# Substitutions in a minibinder against a bacterial aldehyde-activating protein

Target, aldehyde-activating protein: MAEKITVDGRCHCGSIEVTAQVDPGMVVACHCTDCQMIGGGPYRAVATSDAEDFSITGTPSEYIKVAESGNRRIQAFCGDCGTQLYACDENKQRFNIRTGFLNQSAVLVPKKHIFASSALHWVTDIGDKPCFEKGPGSALCQLKQ

Starting binder: MTYEFTVEHEGKTYRVRVEPNGVQYHVYVDPKAKDIEAIFLAVRAWLKERGLRKGRPLQIFNQ

Co-folded model of the target and the binder:
Amino acid sequence: MAEKITVDGRCHCGSIEVTAQVDPGMVVACHCTDCQMIGGGPYRAVATSDAEDFSITGTPSEYIKVAESGNRRIQAFCGDCGTQLYACDENKQRFNIRTGFLNQSAVLVPKKHIFASSALHWVTDIGDKPCFEKGPGSALCQLKQ
Amino acid sequence: MTYEFTVEHEGKTYRVRVEPNGVQYHVYVDPKAKDIEAIFLAVRAWLKERGLRKGRPLQIFNQ
Repeated sequence: MAEKITVDGRCHCGSIEVTAQVDPGMVVACHCTDCQMIGGGPYRAVATSDAEDFSITGTPSEYIKVAESGNRRIQAFCGDCGTQLYACDENKQRFNIRTGFLNQSAVLVPKKHIFASSALHWVTDIGDKPCFEKGPGSALCQLKQ
Repeated sequence: MTYEFTVEHEGKTYRVRVEPNGVQYHVYVDPKAKDIEAIFLAVRAWLKERGLRKGRPLQIFNQ
């Protein structure tokens, strides 16, 4: 039995708000090359919500990818500030919500990493490099675990 | 079908109109609510009690 929590977040400019219920035990990090390219980073962390547990205020922009099968996959983002919000099927039955804009991101810990065959080799290097508390030139620190 | 009801939250009364639109429910809230989570939970509960919730995400228009 999955225990769901309520999550919420706004895009960076505030024009779009998502409120949903998700299972924190089902959070994943996806390392596929589409996730790397669309997200602009090494992977995308996602929490999944069923349609009846999802709500949105504001109107996101949609980038639609058509797979070889003919399936349409929606990538939703804020058209004003660029914040990545979620991906879903064209029937909007299941939402893969980007955890980075959710207020609960600290507790939405990826439980597994998928498409690891395309993972960038350096994603595990963070402990081997200097860490600064703030911007470059600030005090060195240790990563918290 | 269009559904209309009220939500009471923190001493304020919100008029809510819920209507199917494509694969979604469109939800109109008047007056404008500061606490969207409260509206989300109230509308979900109202729909669940009537067997209407499954399969439809909410698009909320907060007026």

All structures and binding effects described here were computed rather than measured.

## 1. G55→F

In the starting binder, loop residue G55 made backbone hydrogen bonds to target E52 and Q93. G55→F was flagged for a predicted loss of affinity. The variant could not be placed reliably on the target, perhaps because an aromatic ring suited these polar surroundings poorly.

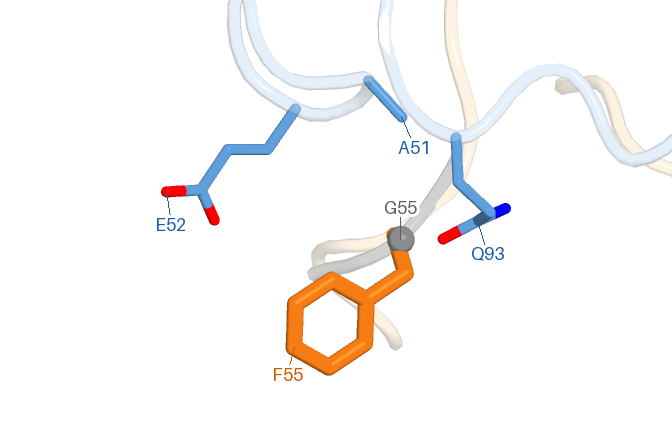
G55→F with target A51, E52 and Q93, showing the old residue in gray, the new in orange and the target residues in blue. Each close-up shows one of several predicted models, with close polar atoms joined by dashes; a bond that most other predictions lack is treated as absent in the text.

## 2. E8→T/G55→R

Binder E8, in strand 1, had no stable target contact, whereas G55 bonded to target E52 and Q93. In the model, E8→T/G55→R appeared to improve binding, and the variant became the parent sequence. R55 hydrogen-bonded to target Q93 through both backbone and side chain, though no longer to E52, and binder R53 gained a salt bridge with target D53. T8 made no lasting contact, so R55 was the likelier contributor, but neither substitution was tested alone.

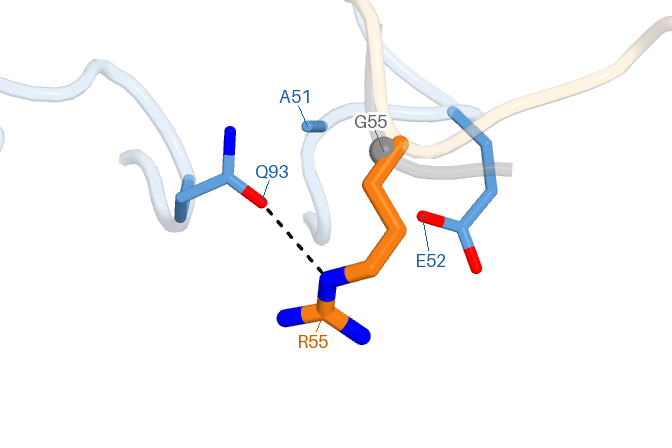
G55→R with target A51, E52 and Q93.

## 3. L58→I

Binder L58, in strand 4, paired its backbone with target F54 and I56 and rested against S55. L58→I was predicted to compromise binding severely, and no dependable complex emerged. Isoleucine branches next to the backbone and may have crowded the paired strands.

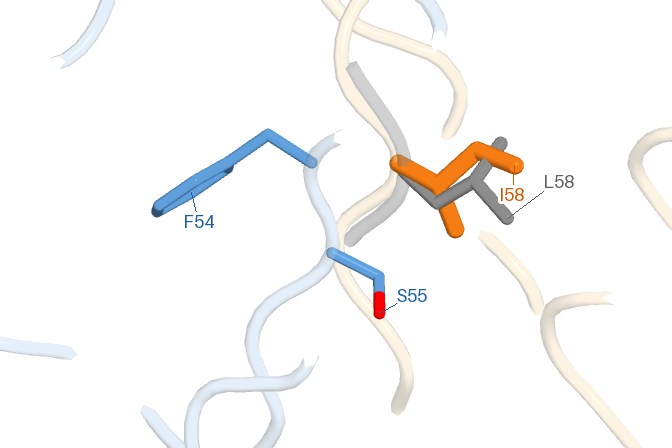
L58→I with target F54 and S55.

## 4. E37→R

Binder E37, in helix 1, lay against target T6 and T19, near the like-charged D8. E37→R registered as a predicted affinity gain and was carried forward. R37 kept both threonine contacts, although binder R53 lost its salt bridge with target D53. Arginine probably relieved the charge repulsion while preserving a long, flexible side chain for packing.

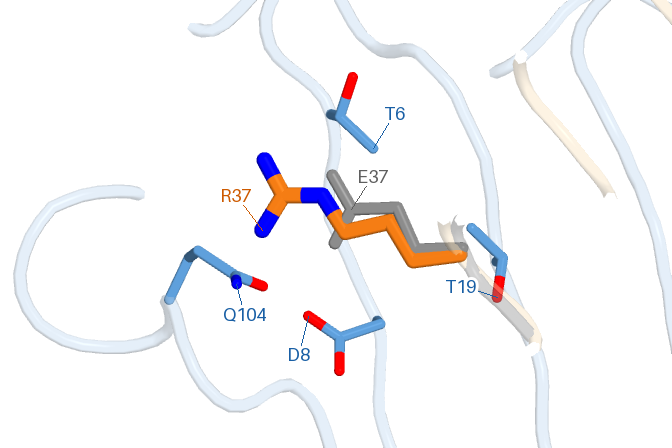
E37→R with target T6, D8, T19 and Q104.

## 5. P57→A

Binder loop residue P57 sat against target A51, F54 and F95. As modelled, P57→A left the binder much worse at binding. A57 touched the same residues and added a backbone hydrogen bond with target A51, so the contacts did not explain the loss. Proline may have stiffened the loop or covered this hydrophobic patch more fully.

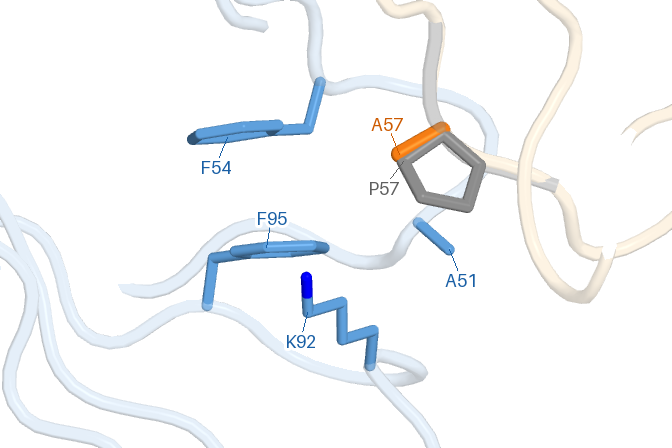
P57→A with target A51, F54, K92 and F95.

## 6. P57→Y

P57→Y replaced the same proline over target A51, F54 and F95. Binding was predicted to be essentially unaffected, and proline was retained. Y57 additionally reached target I56 and K92. Binder R53 regained its salt bridge with target D53, while binder R44 lost its hydrogen bond to the target E52 backbone. Broader packing, which alanine could not supply, may have offset the loss of proline.

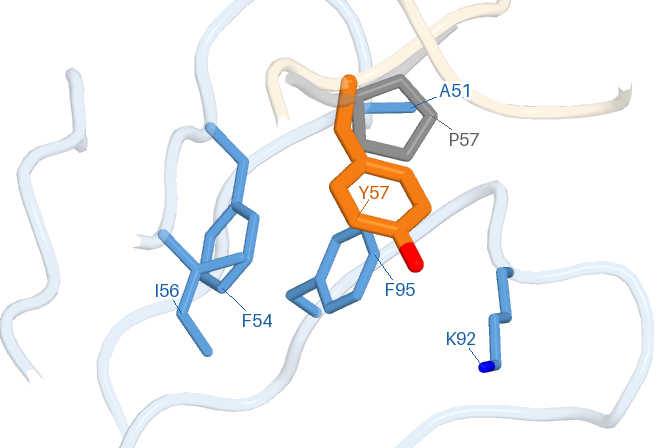
P57→Y with target A51, F54, I56, K92 and F95.

## 7. F40→L

Binder F40, in helix 1, spanned target T19, A20, Q21, D53, F54 and S55. F40→L was flagged for a large predicted affinity loss. No reliable binding mode was found, suggesting that leucine could not replace a broad, flat ring lying across two target strands.

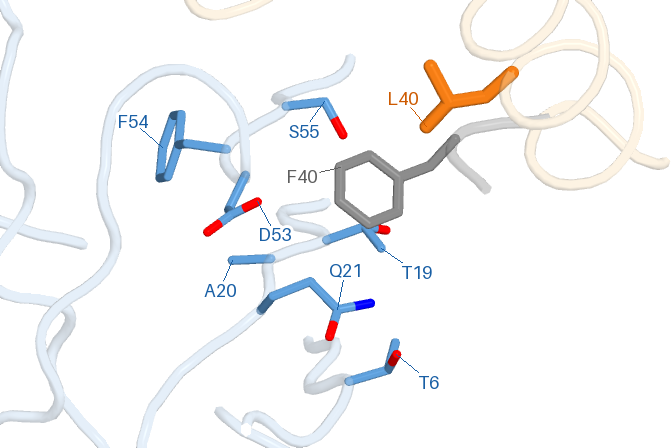
F40→L with target T19, A20, Q21, D53, F54 and S55.

## 8. R55→K/L58→Y

The backbone of binder R55 bonded to target Q93, while L58 paired with target F54 and I56 and touched S55. In the model, R55→K/L58→Y left binding no better or worse, and it was not adopted. These contacts persisted, Y58 reached target E52, and binder R44 gained a hydrogen bond to target Q21. However, binder F40 lost contact with target A20 and Q21, as did binder R53 with target E52. The gains and losses may have cancelled.

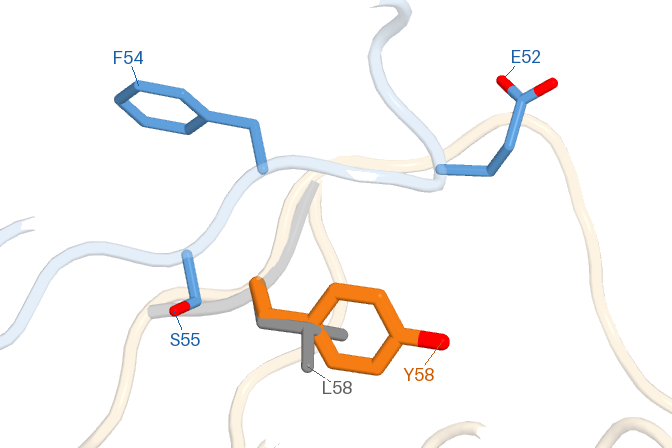
L58→Y with target E52, F54 and S55.

## 9. Q59→R/I60→L

In binder strand 4, Q59 hydrogen-bonded to the target backbone at I56 and G58, while I60 touched target S55 and paired with I56. Q59→R/I60→L was expected to weaken binding greatly, and the variant had no well-defined placement. Either substitution could have disturbed this end of the strand pairing.

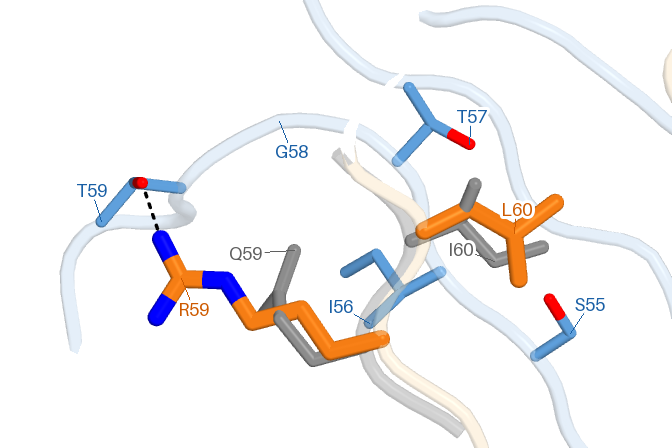
Q59→R/I60→L with target S55, I56, T57, G58 and T59.

## 10. F40→L/I60→L

Binder F40 covered target T19–Q21 and D53–S55, and I60 met target S55 and I56. F40→L/I60→L registered as a large predicted affinity loss, with no trustworthy bound structure. Because F40→L had done the same alone, the effect of I60→L remained unknown.

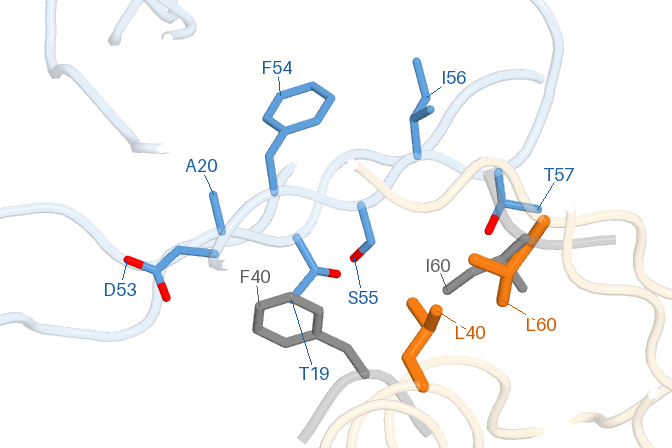
F40→L/I60→L with target T19, A20 and D53–T57.

## 11. R44→A/I60→M

Binder R44, in helix 1, lay against target D53, formed a salt bridge with it and hydrogen-bonded to the E52 backbone. Binder I60 contacted target S55 and I56. As modelled, R44→A/I60→M made binding far poorer, and the interface could not be resolved. Alanine cannot make arginine's polar interactions, a plausible cause, although methionine may also have contributed.

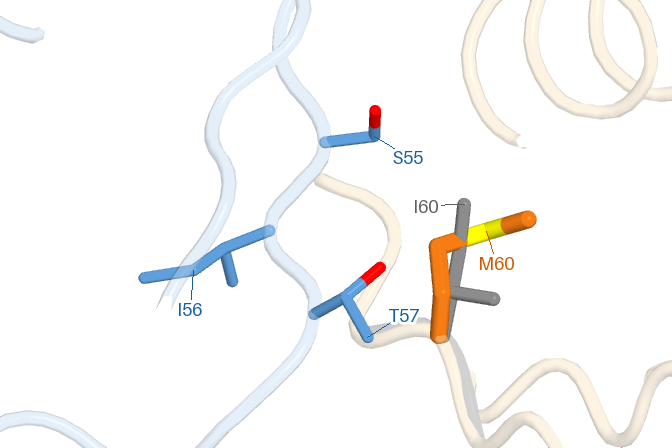
I60→M with target S55, I56 and T57.

## 12. R37→H

Binder R37 rested on target T6 and T19. R37→H was predicted to impair binding severely and yielded no credible complex. Merely avoiding a negative charge near target D8 thus seemed insufficient. Histidine, being shorter and mostly neutral, probably lacked the reach and flexibility shared by arginine and glutamate.

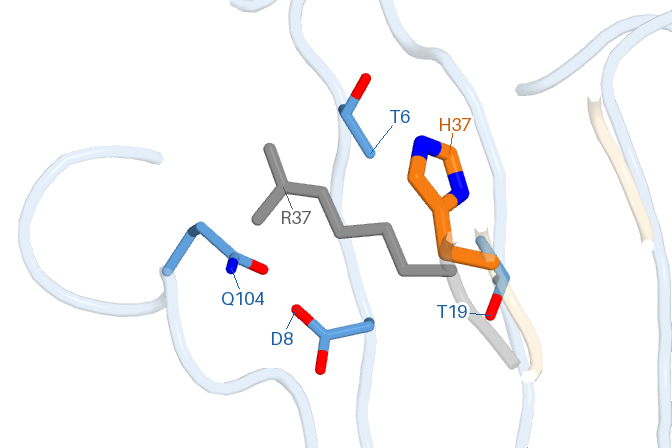
R37→H with target T6, D8, T19 and Q104.

## 13. F40→W

F40→W enlarged the binder ring that covered target T19–Q21 and D53–S55. It was flagged for a predicted loss of affinity. W40 kept all these contacts except target F54, and binder I60 newly touched target T57. An aromatic ring appeared to preserve the binding mode where leucine had not, but the larger indole may have fitted less closely than phenylalanine.

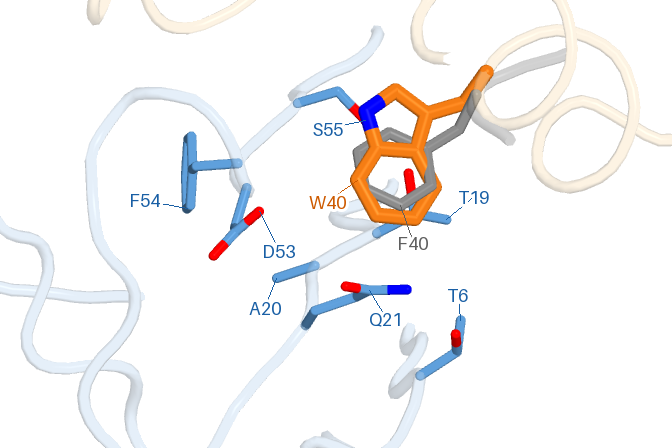
F40→W with target T19, A20, Q21, D53, F54 and S55.

## 14. R53→N/R56→S

In the binder loop, R53 leaned on target E52, and R56 only grazed target A51 and E52. In the model, R53→N/R56→S left the binder much less able to bind, with no consistent position on the target. Shortening both side chains and removing two positive charges near acidic target residues may have mattered, but the individual effects were not separated.

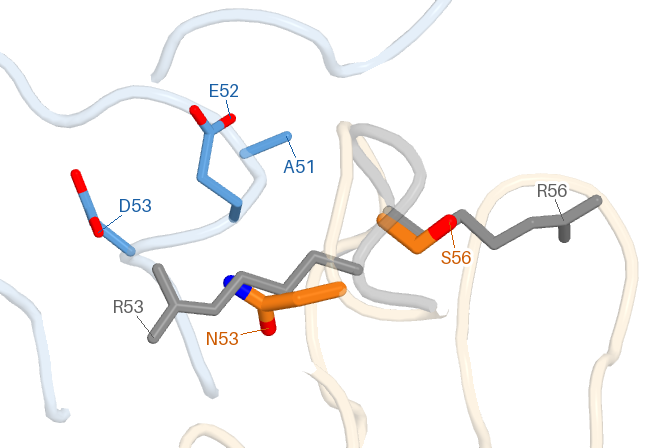
R53→N/R56→S with target A51, E52 and D53.

## 15. R53→L

In the parent sequence, binder R53 touched target E52 but formed no salt bridge with D53. R53→L was expected to improve binding and was carried forward. L53 kept the same contact and added none, leaving the gain without a clear explanation. The position may depend more on aliphatic packing than on charge.

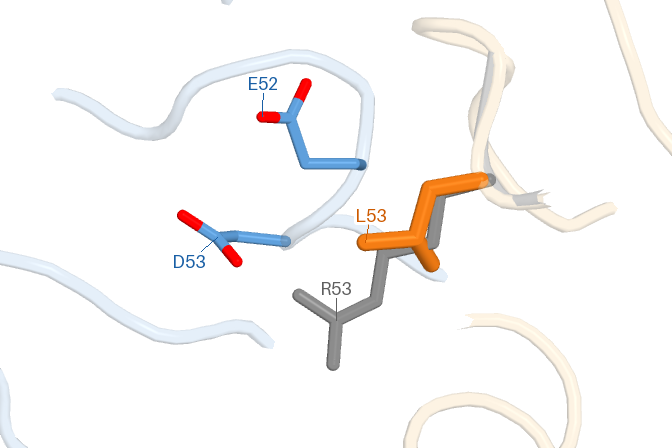
R53→L with target E52 and D53.

## 16. R55→L

Binder R55 hydrogen-bonded through its backbone to target Q93. R55→L registered as a large predicted affinity loss and was discarded. L55 kept that bond, so the contacts gave no explanation. As with phenylalanine, a hydrophobic side chain may have been unfavorable beside target E52 and Q93.

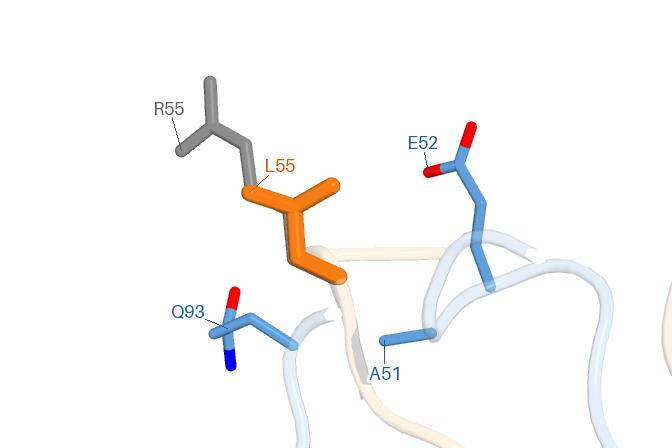
R55→L with target A51, E52 and Q93.

## Final design and target preferences

The best design carried E8→T/E37→R/R53→L/G55→R. It had a confidently modelled interface and was predicted to bind far better than the starting binder.

Final binder: MTYEFTVTHEGKTYRVRVEPNGVQYHVYVDPKAKDIRAIFLAVRAWLKERGLLKRRPLQIFNQ

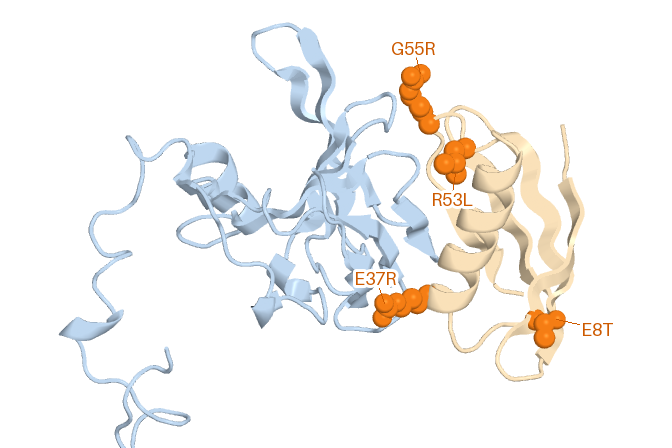
The whole final complex, with the target in pale blue, the binder in pale orange and side chains that differ from the start as orange spheres.

The predictions favored a binder that paired strand 4 with the target backbone at F54 and I56 and laid helix 1 across the adjoining strands. On the helix, they favored phenylalanine at 40 over leucine or tryptophan, and a long, positive arginine at 37, near target D8, over glutamate or histidine. Binder R44 supplied a salt bridge to target D53, and L58, Q59 and I60 held the strand pairing. Positions 44, 59 and 60 were changed only in double substitutions, all strongly disfavored. At 58, β-branched isoleucine was strongly disfavored, whereas tyrosine was tolerated alongside R55→K.

In the binder loop, the predictions favored leucine at 53 against target E52, and proline or tyrosine rather than alanine at 57, over target A51, F54 and F95. At 55, they pointed to a long, positive side chain beside target Q93. They argued against hydrophobic residues there, and against placing short polar residues at both 53 and 56.